Designing a minibinder against an MmcQ/YjbR family protein

The surface that the binder covers is made of strands, loops and a short helical stretch, with aromatic and aliphatic side chains lying among charged ones. It belongs to the target, an MmcQ/YjbR family DNA-binding protein from Cytophagales, and the binder is a helical protein of 68 residues.

Target sequence: MTNNQFAELVLSFEGVIEHAHFDRRAFKVDKKRIFTTLQESSQTANVRLSIEEQKIFCDYGPSIFPIPNKWGDQGWTTLDLAHLEKHLVLEILTSGYQLVFQK

Starting binder sequence: QIQLTPRMREKLRLFPEEGAQALEELERLIAQIRASGGQPTDEEYDQVFLILMFFDMDWDDFEEILNQ

Predicted complex (target, then binder):
């Protein structure tokens, strides 16, 4: 999945807006917290997931893994986009998007 | 004012312009958060989050800096 395809997919979710900041693009639902970011230089994304969903998606393979620090312990999950297909990324993003509203 | 961690120094070496901006914004946010009782607003939280991601740091690293 390309950087542009990821960004288009994220922005297709209702109410998502983008902030560019430093070395990455950040995406949030208006009036909510940032739930996903895109680092174009490495073709990686980070998505906040529930701990339960993180475990499920990380089981798919090595291209989905927790950030290796306390962000990962709180559900932040790295996607290696070059090795992921759109339909799986869409499932992961849907999970992260739904979590925004559960708070 | 902020004492730089090894992670911050490495990022500043690799990305000097972005790193200088990130550090300047972090110093400003820390001063703001301290002045308002040590609890970030939702906007400050998002701004801190992006800076921490840039520096490959987590909330514990941020708390150490905040308590310097």
């Amino acid at each position: 999945m390309t950087n542009n395809q990821f960004a288009e997919l994220v922005l297709s979710f209702e109410g998502v807006i983008e902030h560019a900041h430093f070395d990455r693009r950040a995406f949030k639902v208006d009036k909510k917290r940032i739930f996903t970011t895109l680092q174009e230089s490495s073709q990686t994304a980070n998505v906040r997931l529930s701990i339960e969903e993180q475990k499920i998606f990380c089981d798919y393979g090595p291209s989905i893994f927790p950030i290796p620090n306390k962000w990962g312990d709180q559900g932040w999950t790295t996607l290696d986009l070059a090795h992921l297909e759109k339909h799986l990324v869409l499932e992961i993003l849907t999970s992260g998007y739904q979590l925004v509203f559960q708070k | 004012q902020i004492q730089l961690t090894p992670r911050m120094r490495e990022k500043l070496r690799l990305f000097p312009e972005e790193g200088a901006q990130a550090l300047e914004e972090l110093e400003r946010l820390i001063a703001q958060i301290r002045a308002s009782g040590g609890q970030p607003t939702d906007e400050e939280y998002d701004q801190v989050f992006l800076i921490l991601m840039f520096f490959d740091m987590d909330w514990d690293d941020f708390e150490e800096i905040l308590n310097q």

All structures and outcomes here are computed, with each mutation's effect inferred from a predicted complex rather than measured. Each design is made from the running best, initially the starting binder, and its mutations carry forward only if it takes over that role.

1. What do A22L in the binder's helix 2 and F54I in helix 3 do together? Result: The pair is predicted to be tolerated, and the running best stays. Binder L22 rests on target F22, as the alanine did. Binder I54 leaves the phenylalanine's partners, target F22 and D23, for target R24, suggesting that this position can accommodate different hydrophobic shapes.

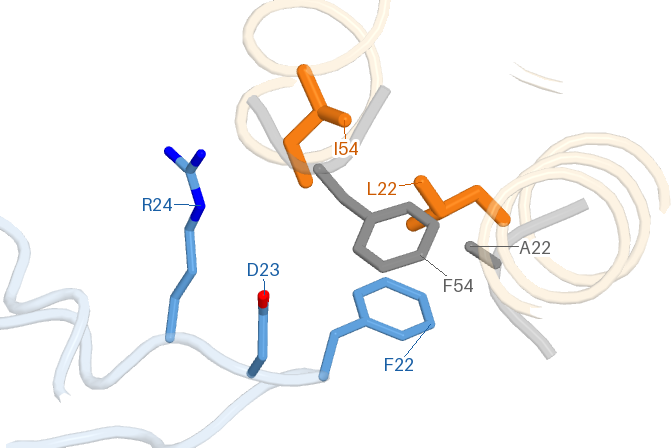
Binder mutations F54I and A22L with target F22, D23 and R24, showing old side chains in gray, new ones in orange and target residues in blue. These views use one predicted model apiece and draw its polar contacts as dashes; the description keeps to bonds found in a majority of the models.

2. How does the binder fare with A22F and, in helix 4, D60E? Result: It ranks about level with the running best and is not kept. The new ring reaches target H21 as well as target F22, while binder I51 loses its contact with the latter. Binder E60 preserves the aspartate's salt bridge to target K70, so either acid seems able to serve there.

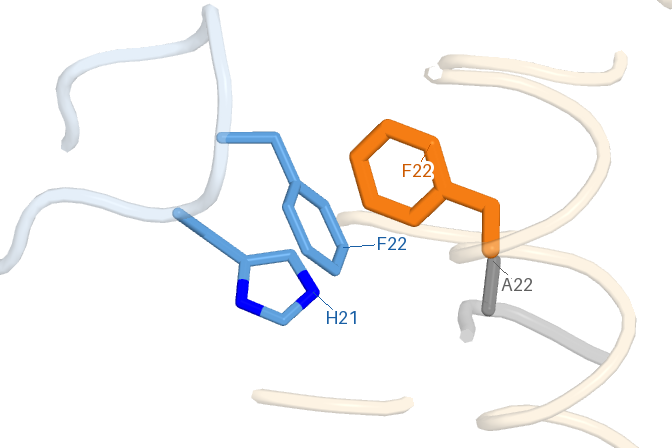
Binder mutation A22F with target H21 and F22.

3. What follows from D46E and L50G, both in the binder's helix 3? Result: The design scores far below the running best and is dropped. No reliable binding arrangement is predicted, so the new contacts are unknown. Binder D46 had paired with target K28 and lain against R33 and I34, while binder L50 covered target H21, A26 and I34. Glycine removes that hydrophobic cover and tends to destabilize helices, though the glutamate may share the blame.

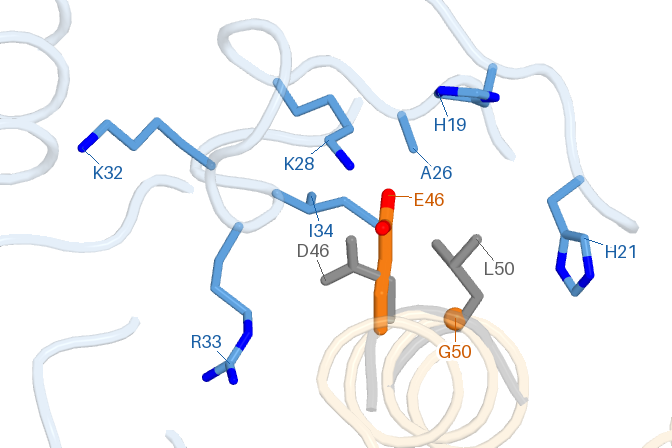
The D46E, L50G variant laid onto the earlier design's pose, with target H21, A26, K28, R33 and I34.

4. What is the effect of D46N with L52I, also in helix 3? Result: Little change in affinity is expected, and neither mutation is retained. Binder N46 gives up the salt bridge to target K28 but hydrogen-bonds to the backbone of target K32 and I34, which may compensate. Binder I52 lies against target W71, just as leucine did.

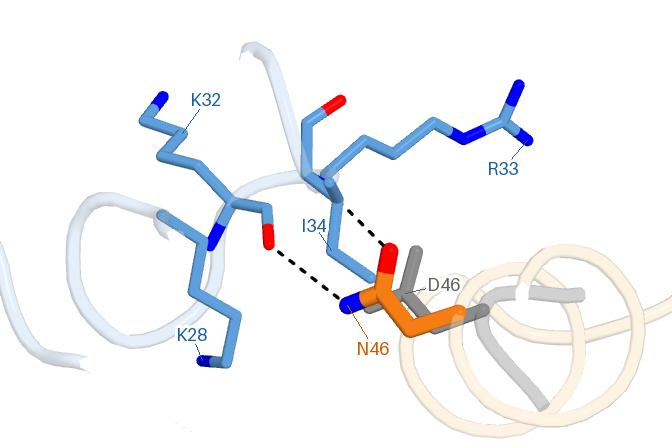
Binder mutation D46N with target K28, K32, R33 and I34.

5. Where do Q21R in helix 2 and F49M and L50Y in helix 3 leave the binder? Result: It ranks lower, so the running best stands. Binder M49 keeps target I34, W71 and W76 but loses T37. Binder Y50 trades target A26 for R24 and T37, perhaps because its ring cannot sit where leucine did. Binder position 21 only grazes target F22, before and after, making the helix 3 mutations the likelier cause.

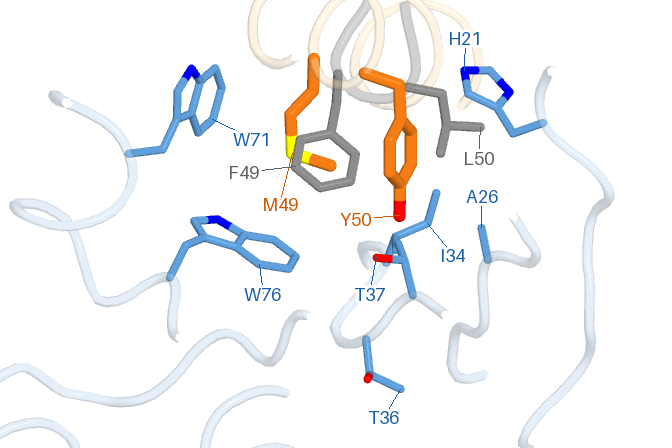
Binder mutations L50Y and F49M with target H21, A26, I34, T37, W71 and W76.

6. How do Y45E and M53F in helix 3 affect the binder? Result: They are predicted to be advantageous, and this design becomes the running best. Binder E45 forms a salt bridge with target R33, against which the tyrosine only leaned. Where methionine touched target R24 and W71, binder F53 reaches target N46, I67, W71 and W76. Charge pairing and a better-filled hydrophobic pocket are both plausible contributors.

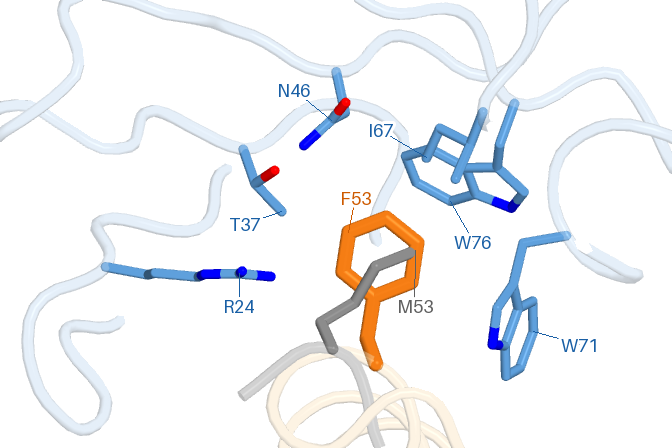
Binder mutation M53F with target R24, N46, I67, W71 and W76.

7. What happens with E18D and E25W in helix 2, plus D46E? Result: The combination is expected to reduce affinity sharply and is discarded. Shortening binder residue 18 loosens its contact with target F22. Binder W25 lies on that same ring but lacks the glutamate's hydrogen bond to target H21. Binder E46 keeps the salt bridge to target K28 and loses the one to R33. Any of these losses could matter.

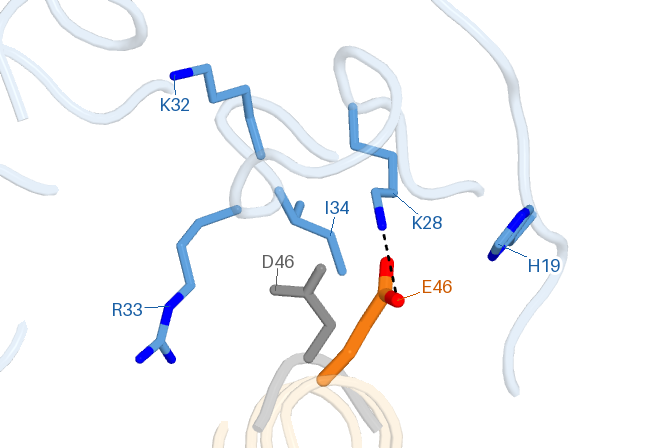
Binder mutation D46E with target K28, K32, R33 and I34.

8. How does a design with S36A in helix 2 and W59P in helix 4 compare? Result: It scores above the running best and replaces it. Binder residue 36 has no consistent target contact in either form. The tryptophan touched target W71, whereas binder P59 touches both K70 and W71. Proline often suits the start of a helix and may steady this segment, although alanine could also help by stabilizing helix 2.

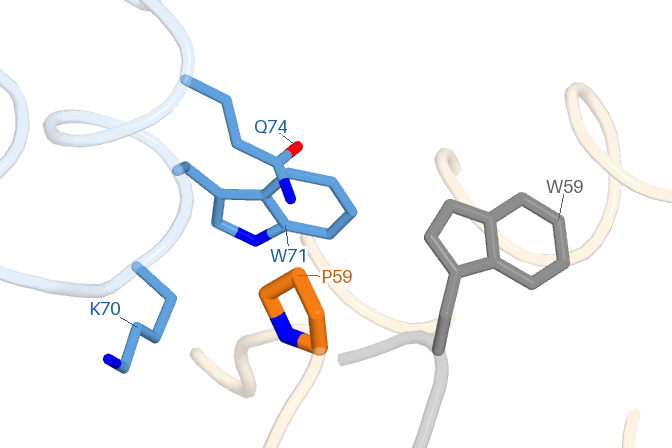
Binder mutation W59P with target K70, W71 and Q74.

9. What comes of combining E18M, Q21R and F49I? Result: The trio is expected to enhance affinity and gives the new running best. Binder M18 settles against target F22 and D23, where glutamate only brushed F22, and removes a negative charge near the acidic D23. Binder R21 touches target F22 less than glutamine did. Binder I49 keeps target I34 and W71 but releases T37 and W76, which binder F53 picks up. The smaller residue may be making room for that ring.

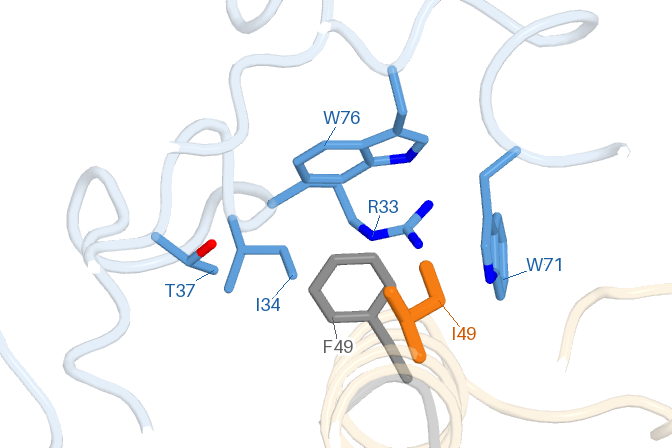
Binder mutation F49I with target I34, T37, W71 and W76.

10. What do L50Y, I51Y and F54H do along helix 3? Result: They are predicted to be severely damaging and are not kept. Binder Y50 loses target I34 but adds contacts and backbone hydrogen bonds at target F22 and R24. Binder Y51 presses on target F22, which isoleucine hardly reached, and binder H54 hydrogen-bonds to target D23 where phenylalanine made a packing contact. These gains do not explain the drop, though burying polar groups may cost more than their bonds repay.

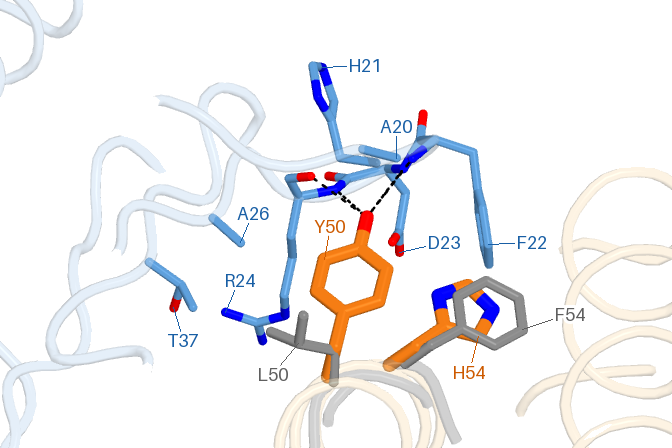
Binder mutations L50Y and F54H with target H21, F22, D23, R24 and A26.

11. How does the binder respond to E45N and, in the loop before helix 4, D58N? Result: It ranks much lower, leaving the running best in place. Binder N45 cannot form the salt bridge to target R33. Binder N58 stays against target N69 but loses the aspartate's contact and backbone hydrogen bond with target K70. Both mutations remove an acid near a basic target residue, a likely reason for the decline.

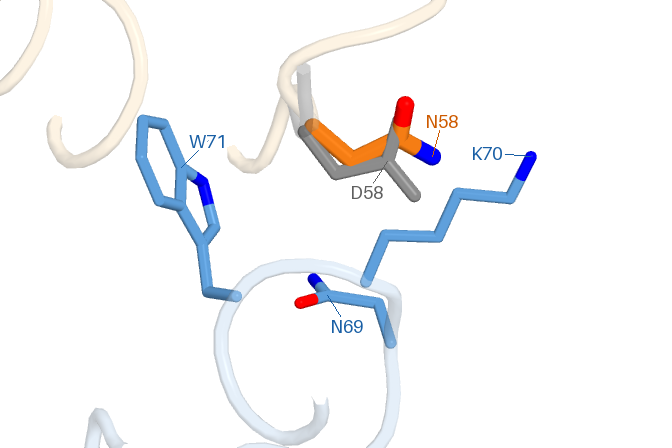
Binder mutation D58N with target N69, K70 and W71.

12. What is the outcome of F53N with D58E? Result: A large loss of affinity is predicted, and the design is set aside. Binder N53 retains a backbone hydrogen bond to target R24 but none of the ring's packing on target R24, T37, I67, W71 and W76. Binder E58 keeps target N69 and loses K70 despite its unchanged charge, suggesting that length also matters in this loop.

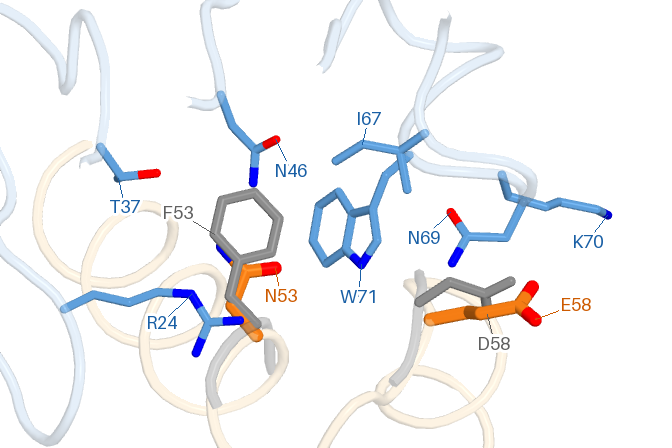
Binder mutations F53N and D58E with target R24, T37, I67, N69, K70 and W71.

13. How does D46E fare alongside L52A? Result: The design scores below the running best and goes no further. Binder E46 still lies against target R33 and I34 and bonds to the I34 backbone, but the salt bridges from binder positions 42 and 46 to target R33 vanish. Binder A52 still touches target W71, with less surface to offer than leucine. Every design with E46 has fallen, hinting that it is too long, though it never appears alone.

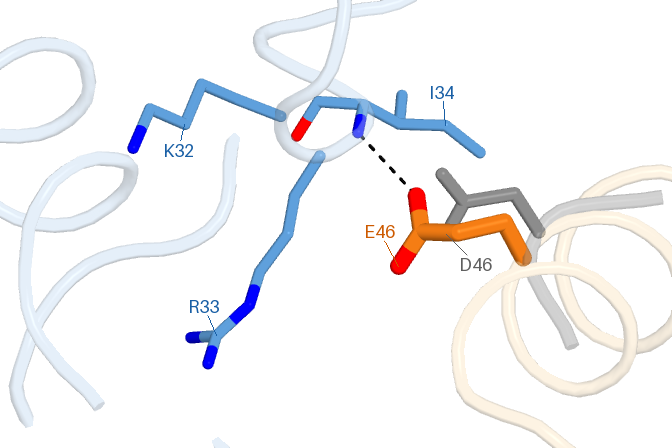
Binder mutation D46E with target K32, R33 and I34.

14. What do A22L, E43Q and F53L do as a set? Result: They are predicted to be highly damaging, so the running best holds. Binder L22 keeps the alanine's contact with target F22, and helix 3 residue 43 loses only a faint contact with target K28. Of the phenylalanine's partners, binder L53 retains just target W71. Since A22L was tolerated in design 1, an underfilled pocket is the likeliest explanation.

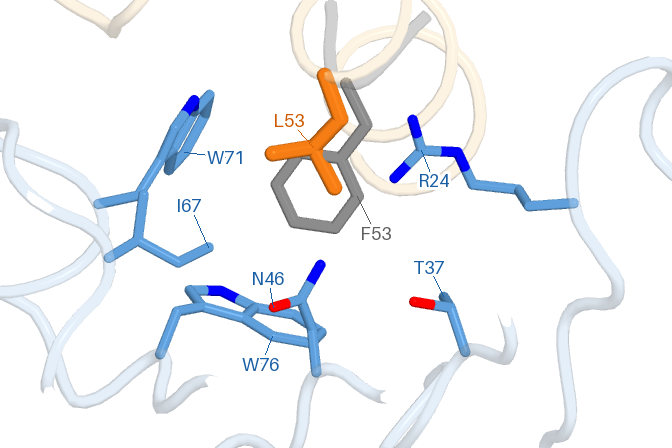
Binder mutation F53L with target R24, T37, I67, W71 and W76.

15. What happens when helix 4 takes P59D and D60Q? Result: The design ranks far lower and is not adopted. Binder D59 touches target K70 and W71 as proline did, but binder Q60 largely lets go of K70. In the preceding binder loop, M57 and D58 lose their hydrogen bonds to target W71 and K70. Losing proline's rigidity, the charge at position 60, or both may unsettle this segment.

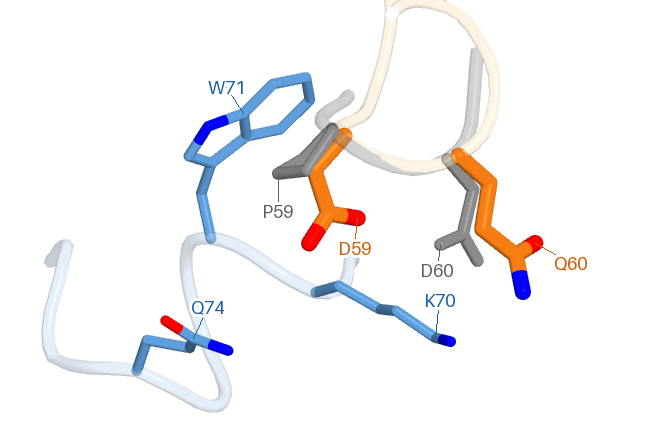
Binder mutations P59D and D60Q with target K70, W71 and Q74.

16. How do I49Y, I51H and F53W affect the interface? Result: They are expected to reduce affinity and are left behind. Binder Y49 keeps target W71 but loses I34, and binder W53 keeps most of the phenylalanine's partners but loses target I67. Binder H51 gains a hydrogen bond to target H21, which isoleucine only skimmed. The enlarged rings at 49 and 53, a helical turn apart, may crowd each other.

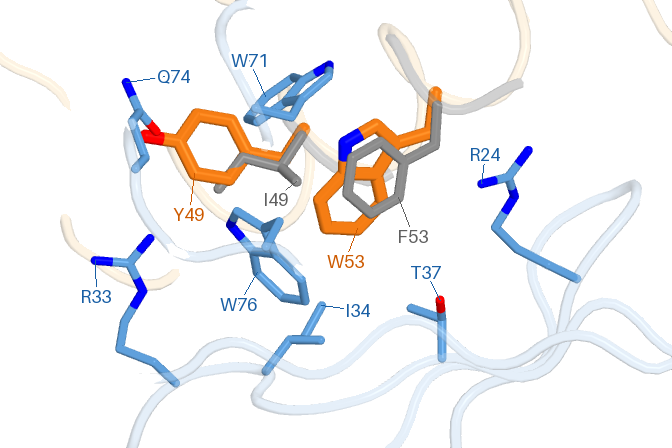
Binder mutations F53W and I49Y with target R24, I34, T37, W71 and W76.

17. Where does a design with M18F, F54Y and D60E stand? Result: It scores about the same as the running best, which remains unchanged. Binder F18 keeps target F22 but loses D23. Binder Y54 preserves the contacts with both, and binder E60 stays against target K70. These positions appear to accept substitutes of similar chemistry.

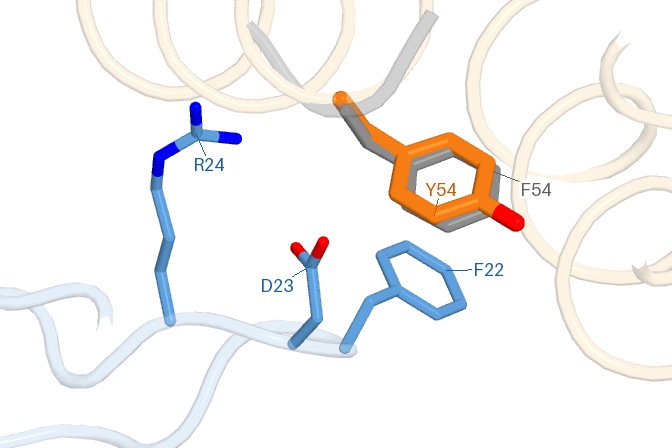
Binder mutation F54Y with target F22, D23 and R24.

18. What is the effect of I51V with L52M? Result: The pair is predicted to be advantageous and is carried into a new running best. Binder V51 is scarcely in contact with the target, much like the isoleucine, and binder M52 lies on target W71 as leucine did. Elsewhere, binder E25 regains its hydrogen bond to target H21 and touches F22, while binder I49 reaches target W76. The benefit may come indirectly, from a subtly better seating of the helices.

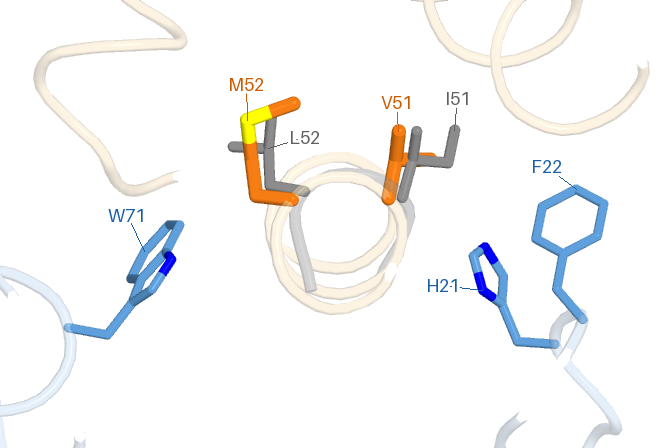
Binder mutations L52M and I51V with target H21, F22 and W71.

19. How does the binder fare with E25D and I49G? Result: It scores far below the running best, and both mutations are dropped. Binder D25 still touches target F22 but seems too short to hydrogen-bond to target H21. Binder G49 loses target I34 and W76 and hardly meets W71, probably leaving a cavity and weakening helix 3.

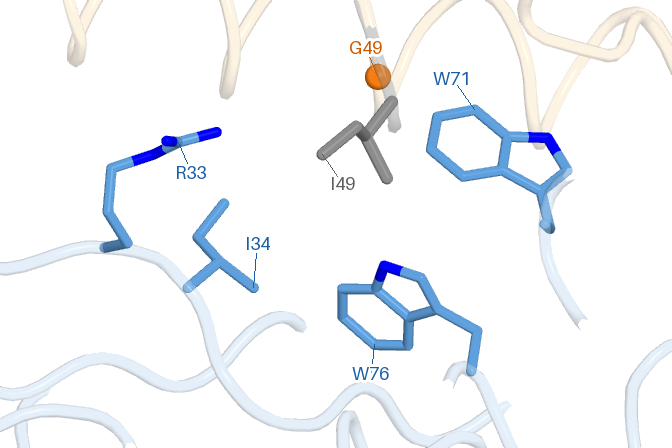
Binder mutation I49G with target R33, I34, W71 and W76.

The overall best is design 18, which ranks far above the starting binder and has a confidently predicted interface. It carries E18M, Q21R, S36A, Y45E, F49I, I51V, L52M, M53F and W59P.

Final binder sequence: QIQLTPRMREKLRLFPEMGARALEELERLIAQIRAAGGQPTDEEEDQVILVMFFFDMDPDDFEEILNQ

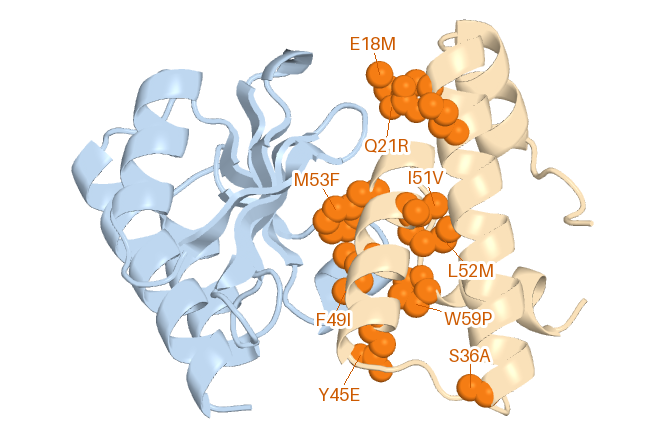
The whole final complex, with the target in pale blue, the binder in pale orange and side chains that differ from the start as orange spheres.

What does this target want from a binder? The predictions favor a closely fitted hydrophobic face on binder helix 3, though mutations always came in groups and individual preferences remain inferences. Binder F53 fills the pocket lined by target T37, I67, W71 and W76. Around it, binder I49 covers target I34, W71 and W76, binder L50 covers target H21, A26 and I34, and binder M52 rests on target W71. Target F22 suits hydrophobic partners at binder positions 18, 22 and 54, with some freedom of shape, while binder position 51 does best with a small valine.

At the edges, the predictions favor acids facing the target's basic residues: binder D42, E45 and D46 at target R33, and binder D58 and D60 around target K70, with proline between them. Asparagine appears acceptable at binder position 46, and glutamate at 60. Binder E25 has the reach to hydrogen-bond to target H21.

The binder changes to avoid, on these predictions, are glycine or tyrosine at 49 or 50, asparagine, leucine or tryptophan at 53, glutamate at 46 or 58, and neutral amides at 45, 58 or 60.